Ranking antibody variants against a pentapeptide repeat protein

The target is a pentapeptide repeat-containing protein from Rhodobacterales: MLGRCSGCTFEQMDLTGRKLTGIDLTEAQLRDVDFSEAGLNLSLFDQATLENVSFASADLTGASFTGAKLINVTFENAVLKAAVFEDAILIDTDLDAGIYCNTQVPDETMVSTECD

The starting antibody Fv, with its heavy (H:) and light (L:) chains each numbered sequentially, is: VH: QVQLQQWGAGLLKPSETLSLTCAVYGGSVSISMWSWIRQPPGKGLEWIGEIIAGLIPNYNPSLKSRVTMSVDTSKNQFSLKVSSVTAADTAVYFCARGPYTHSDSGVWGKGTTVTVSS VL: QSVLTQPPSASGTPGQRVSISCSGSSSNIGRLKVWWYQQLPGTAPKLLIFKNNKRPSGVPDRFSGSKSGTSASLAISGLRSEDEADYYCAAFDSSLEMVVFGTGTKVTVL

Co-folded model of the target and the binder:
């Protein structure tokens, strides 16, 4: 599923394993959404609010969460290569569970742990 | 809580376009993922596709060239069209809410029997 | 060939345990979660198990699901006459980019 759904509300959706490359969810409200194993390359979550969302093992290469609010969001084994979290607010969210390569974390630090 | 009511023409001739509609009650068509599934007589279930309002649908690759799904947010409905039907499209067609992250049971329409004549 | 393969039938007497296998691959069950549906004659399918082993509200705990490797299993303990139905597994297949249903298993109560 591709396209732009700016300001949309997603609730209780299982989108596991879907290819969602370039999906635009700018300013969206997401509650209880499962993106585990999804392809989210170049996706946009700028200014979105995400509550109880899983990105476990998702591909977030080049994804943007600029200014997003992330509440209880899972990134376990997520690919965060070139992902951006500038000005993001993280609540009960462990971003360090993801795989960093040229990743910008909320305090503007660039992290490159392993790029293989 | 969420309930689905479906309708559409049940008898078609070969080459016609199948058109089915599913109305959503007790919830918004805009906040969930919606699916169409069909079942030929005496056979198993076949997934046709899934749609989220405002996004490009995901279709079964074997049907993709003939299938169009859409959402009408003003009527709180979603729809299926299958072009160029043949006898192989004879089935019961179900609308359903897509996979759910919560413990609630899935929501399915009652089915619409579609027969494609000789 | 079918992507998710189930035995065509299974049977038991009242009170017995019946198990239904669902054989898939690394692109579906091996990576992603499994759903199970019960279809009583003449009705729409009903969700029985979601996310491998979770029961929706109203589904008795005598229904249980499990997954190992690329295969899944549905177990029905304390078999009852009302359990006579068709049962389908389902999973998303990341290679095909679609939901796939199993071939279906007709359960008969003897």
């Amino acid at each position: 599923m591709l396209g732009r759904c700016s300001g949309c509300t997603f609730e209780q959706m299982d989108l596991t394993g879907r290819k969602l490359t370039g999906i635009d969810l700018t300013e969206a409200q997401l509650r209880d959404v499962d993106f585990s194993e999804a392809g989210l390359n170049l996706s946009l979550f700028d200014q979105a609010t995400l509550e109880n969302v899983s990105f476990a093992s998702a591909d977030l290469t080049g994804a943007s969460f600029t200014g997003a609010k992330l509440i209880n969001v899972t990134f376990e084994n997520a690919v965060l290569k070139a992902a951006v979290f500038e000005d993001a607010i993280l609540i009960d969210t462990d971003l360090d569970a993801g795989i960093y390569c040229n990743t910008q974390v909320p305090d503007e630090t660039m992290v490159s742990t392993e790029c293989d | 809580q969420v309930q689905l009511q479906q309708w559409g023409a049940g008898l078609l001739k070969p080459s016609e376009t199948l058109s089915l509609t599913c109305a959503v009650y007790g919830g918004s068509v805009s906040i969930s993922m919606w699916s169409w599934i069909r079942q030929p007589p005496g056979k198993g279930l076949e997934w046709i596709g899934e749609i989220i309002a405002g996004l490009i649908p995901n279709y079964n690759p074997s049907l993709k060239s003939r299938v169009t799904m859409s959402v009408d947010t003003s009527k709180n409905q979603f729809s299926l069209k299958v072009s160029s039907v043949t006898a192989a499209d004879t089935a019961v067609y179900f609308c359903a809410r897509g996979p759910y992250t919560h413990s609630d049971s899935g929501v399915w329409g009652k089915g619409t029997t579609v027969t494609v004549s000789s | 060939q079918s992507v998710l393969t189930q035995p065509p039938s299974a049977s038991g007497t009242p009170g017995q345990r019946v198990s239904i296998s669902c054989s898939g691959s690394s692109s579906n069950i091996g990576r992603l979660k499994v759903w199970w549906y019960q279809q009583l004659p003449g009705t729409a399918p009903k969700l029985l198990i979601f996310k491998n082993n979770k029961r929706p509200s109203g589904v008795p705990d005598r229904f249980s699901g499990s997954k190992s490797g690329t295969s899944a299993s549905l177990a029905i303990s304390g078999l009852r006459s009302e359990d006579e139905a068709d049962y389908y597994c389902a999973a998303f297949d990341s290679s095909l980019e679609m939901v796939v249903f199993g071939t279906g298993t007709k359960v008969t109560v003897l």

Every structure and outcome here is a computed prediction, and none has been confirmed by experiment.

The first mutant is L:Phe92Asp, in CDR-L3, where the phenylalanine ring rests against the target's Gly17 and Arg18. It ranks far lower than the starting design, which remains the parent sequence. The model cannot place this antibody with confidence, so there are no new contacts to read. An aspartate might seem a natural partner for an arginine, but it probably cannot replace the broad nonpolar face of the ring.

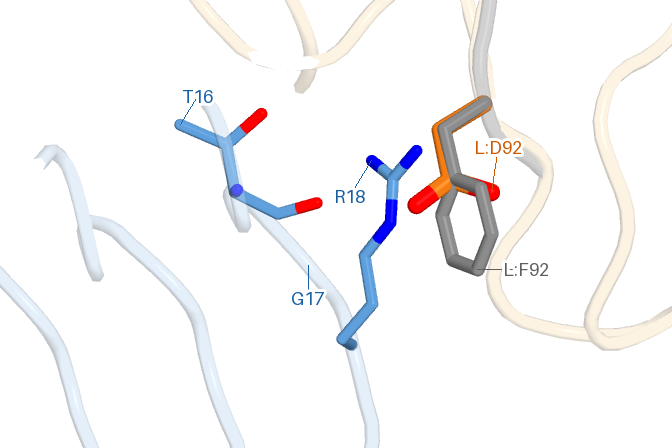
L:Phe92Asp laid onto the starting pose near Thr16, Gly17 and Arg18, with the old side chain gray, the new one orange and target residues blue. These views use one predicted model apiece and draw its polar contacts as dashes; the text follows the consensus of the predictions, so the two can differ.

H:Ile56Trp changes a CDR-H2 residue that lies against the target's Leu2 and shares a backbone hydrogen bond with it. The modelled interaction gets weaker. Tryptophan still touches Leu2, but the hydrogen bond is gone. Elsewhere, H:Ile31 loses its backbone bond to the target's Glu11, and H:Glu50 and H:Ile52 come away from the target's Met1. These scattered losses suggest that the bulky ring shifts how the heavy chain sits.

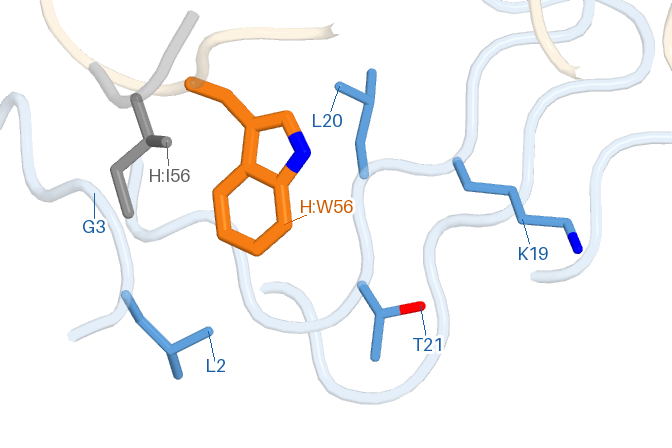
H:Ile56Trp with the target's Leu2, Gly3, Lys19, Leu20 and Thr21.

Also in CDR-H2, H:Glu50Gln removes the charge from a side chain that forms a salt bridge with the target's Arg18 and touches Met1. By the model, this mutant is much less likely to bind, and no reliable pose emerges. Glutamine is nearly the same size as glutamate, so the negative charge facing Arg18 is probably what matters.

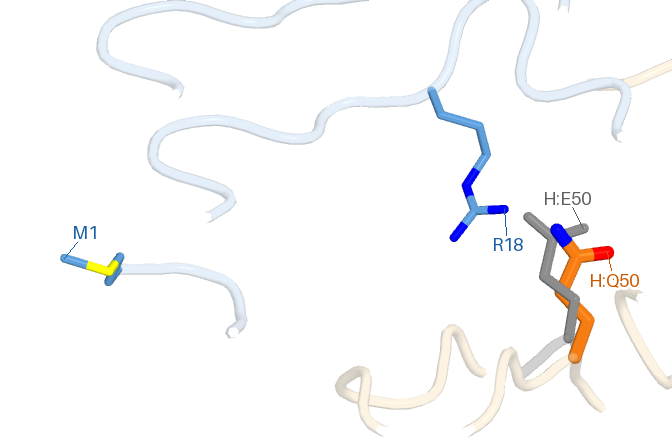
H:Glu50Gln beside the target's Met1 and Arg18.

L:Phe92Glu returns to the ring that covers the target's Gly17 and Arg18. The substitution is computed to be strongly unfavorable, and the complex is again too uncertain to interpret. Glutamate reaches farther than aspartate, yet that does not help. The likely trouble with both is that a charged group, costly to strip of water, takes the place of nonpolar packing.

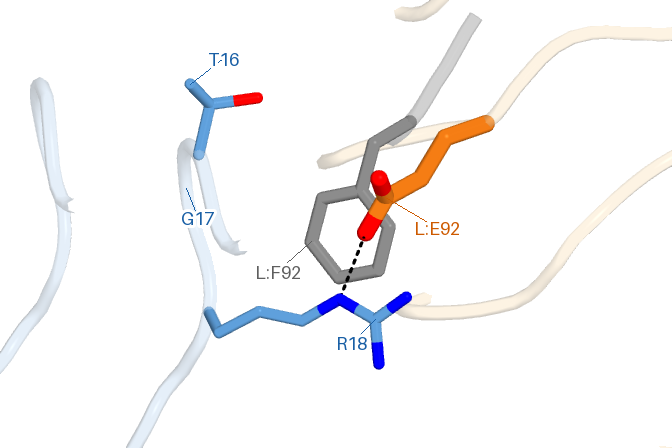
L:Phe92Glu with the target's Thr16, Gly17 and Arg18.

The next mutant pairs H:Ile31Val in CDR-H1 with L:Lys51Arg in CDR-L2. The isoleucine touches Thr9 and bonds backbone to backbone with Glu11, both in a target strand, while the lysine forms a salt bridge with the target's Asp34. The pair ranks higher and becomes the parent sequence.

H:Val31 keeps the old contacts and also packs against Glu11. L:Arg51 bridges to the target's Asp14 as well as Asp34, as its broad guanidinium group allows. Nearby, L:Lys33 gains a salt bridge with Asp34, and L:Arg31 trades packing for a salt bridge with the target's Glu37, although H:Thr101 loses touch with the target's Met13. Better charge pairing is a plausible explanation, but neither substitution is tested alone, so neither can take the credit.

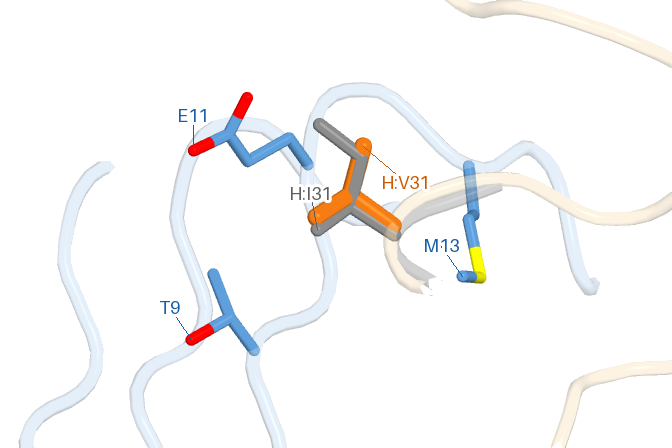
H:Ile31Val beside the target's Thr9, Glu11 and Met13.

H:Val31Ala trims the new valine, which sits against the target's Thr9 and Glu11. The ranking hardly moves, and valine stays. Alanine only grazes Thr9, Glu11 and Met13, and H:Tyr100 loses a hydrogen bond to the target's Gln12. Close packing at this position apparently contributes little.

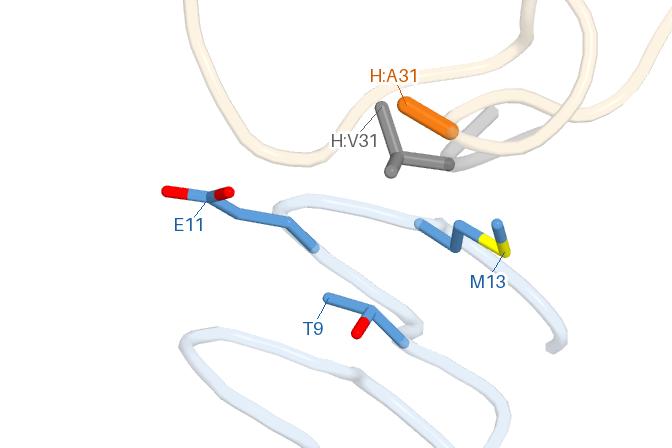
H:Val31Ala with the target's Thr9, Glu11 and Met13.

L:Glu97Gln neutralizes a CDR-L3 residue that leans on the target's Lys19. The two form a salt bridge in the starting design, though not in the current parent sequence. The modelled interaction gets stronger, and the substitution is carried forward. Glutamine hydrogen bonds to the backbone of the target's Gly17 and Lys19 and packs against Arg18 and Lys19. Its amide can donate hydrogen bonds, which a carboxylate cannot, and that probably suits the backbone of this loop. The same exchange thus has opposite effects here and at H:Glu50.

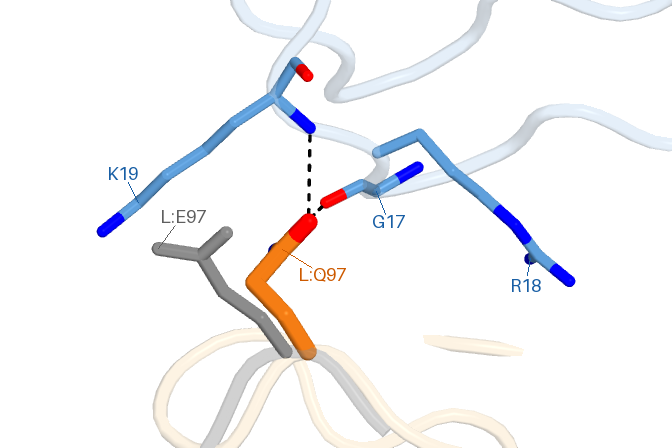
L:Glu97Gln next to the target's Gly17, Arg18 and Lys19.

In the same CDR, L:Ser94Ile replaces a serine that just brushes the target's Gly17 and Lys19. The result is computed to be neutral, so serine is retained. Isoleucine does settle against Gly17, while H:Leu55 loses contact with the target's Arg4. The gain and loss may cancel, or both may be minor.

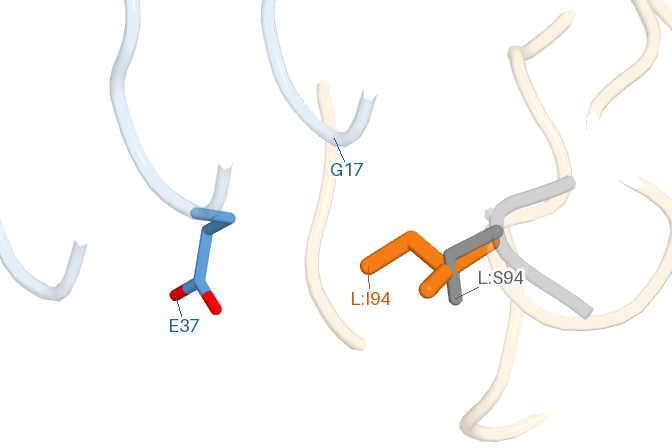
L:Ser94Ile with the target's Gly17 and Glu37.

H:Ile52Phe puts a ring into CDR-H2, where isoleucine nestles among the target's Met1, Phe10, Met13 and Leu15. This mutant ranks about level with the parent sequence and is not kept. Phenylalanine holds on to Phe10 and Met13 and reaches Cys5, but gives up Met1 and Leu15. H:Val31 also loses its hold on the target strand. The hydrophobic patch seems able to accommodate a larger side chain without rewarding it.

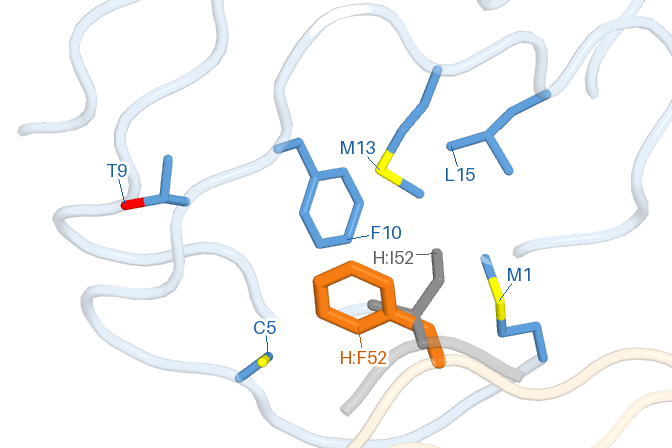
H:Ile52Phe among the target's Met1, Cys5, Thr9, Phe10, Met13 and Leu15.

L:Phe92Leu exchanges the ring over the target's Gly17 and Arg18 for a smaller, branched hydrocarbon. The model makes this mutant less likely to bind, though the drop is smaller than with either acid. Leucine touches the same target residues, so the contacts alone do not explain the loss. One reading that fits all the substitutions here is that nonpolar character preserves the pose, while a flat aromatic face fits best against glycine and arginine.

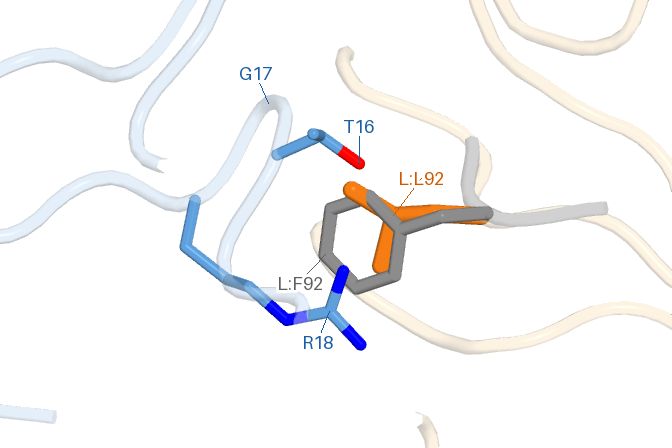
L:Phe92Leu beside the target's Thr16, Gly17 and Arg18.

In CDR-H3, H:His102Tyr alters a residue that contacts the target's Gln12 and Asp32. The modelled interaction is essentially unchanged, and histidine stays. Tyrosine keeps only the Asp32 contact, while neighboring H:Thr101 picks up the target's Val33. It looks like an even trade.

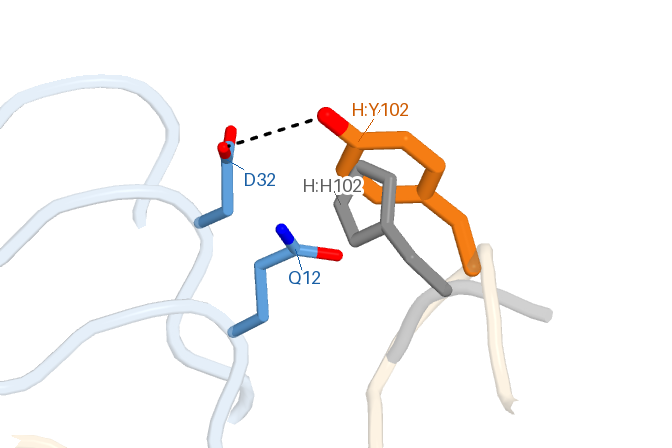
H:His102Tyr with the target's Gln12 and Asp32.

H:Pro99Met replaces a CDR-H3 proline that lies against the target's Asp14 and shares a backbone hydrogen bond with it. By the model, binding is about as likely as before, and the parent sequence stands. Methionine preserves both interactions, and H:Thr101 adds a hydrogen bond to the backbone of the target's Gln12. The position may tolerate the swap because its hydrogen bond runs through the main chain.

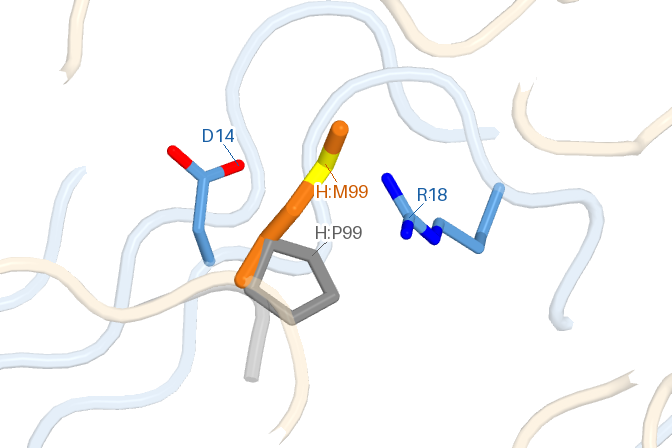
H:Pro99Met near the target's Asp14 and Arg18.

L:Arg31Tyr, in CDR-L1, takes away the arginine that pairs with the target's Glu37. The mutant ranks much the same and is not carried forward. Tyrosine makes only glancing contact with Glu37, so this salt bridge seems dispensable, perhaps because water competes well for both charges.

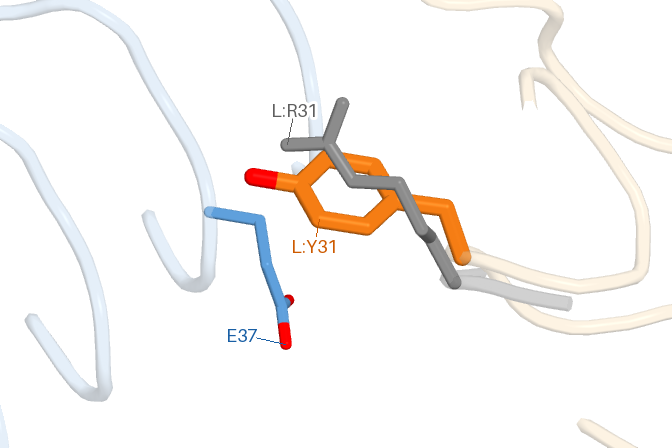
L:Arg31Tyr beside the target's Glu37.

H:Tyr100Thr shortens a CDR-H3 side chain that, in the current parent sequence, only skims the target's Gln12 and Asp14. The substitution is computed to be favorable and is kept. Threonine packs against Gln12, and over in CDR-H2, H:Leu55 gains contact with the target's Ile23. A compact residue may let the heavy chain settle more closely than a large ring that is hardly engaged.

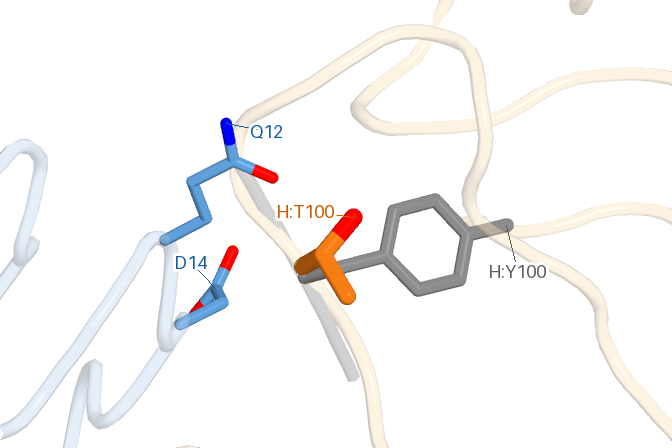
H:Tyr100Thr with the target's Gln12 and Asp14.

The best design of the series carries H:Ile31Val, H:Tyr100Thr, L:Lys51Arg and L:Glu97Gln. It ranks far higher than the start, and its interface is predicted with confidence. Its sequence is: VH: QVQLQQWGAGLLKPSETLSLTCAVYGGSVSVSMWSWIRQPPGKGLEWIGEIIAGLIPNYNPSLKSRVTMSVDTSKNQFSLKVSSVTAADTAVYFCARGPTTHSDSGVWGKGTTVTVSS VL: QSVLTQPPSASGTPGQRVSISCSGSSSNIGRLKVWWYQQLPGTAPKLLIFRNNKRPSGVPDRFSGSKSGTSASLAISGLRSEDEADYYCAAFDSSLQMVVFGTGTKVTVL

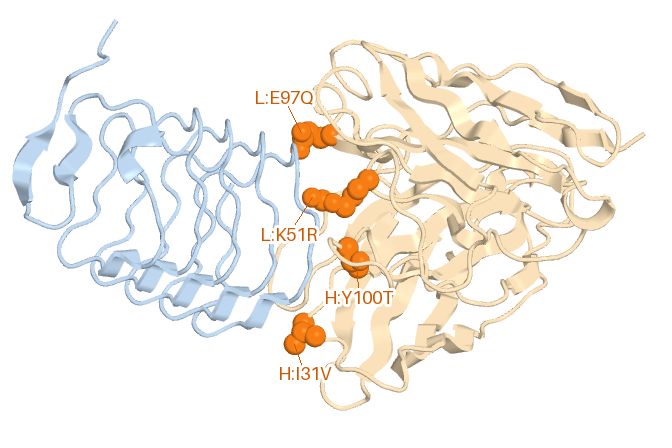
The whole final complex, with the target pale blue, the binder pale orange and the side chains that differ from the start as orange spheres.

Above all, the predictions favor a binder that holds the target loop from Gly17 to Lys19. That calls for the negative charge of H:Glu50 opposite Arg18, the aromatic ring of L:Phe92 against Gly17 and Arg18, and a neutral amide, as in L:Gln97, to bond with the loop's backbone. In CDR-H3 they prefer compact H:Thr100 to tyrosine, between neighbors that make backbone hydrogen bonds to the target's Gln12 and Asp14. They also favor L:Arg51, facing the target's Asp14 and Asp34, in combination with H:Val31. The target's hydrophobic patch around Phe10 and Met13 accepts either H:Ile52 or a phenylalanine in its place.

The changes to avoid, by the model, are neutralizing H:Glu50, replacing L:Phe92 with an acid or, less severely, with leucine, and enlarging H:Ile56 to tryptophan. The substitutions tried at H:Pro99, H:His102, L:Arg31 and L:Ser94 make little difference, so a contact gained or a salt bridge lost does not by itself foretell how a design will rank.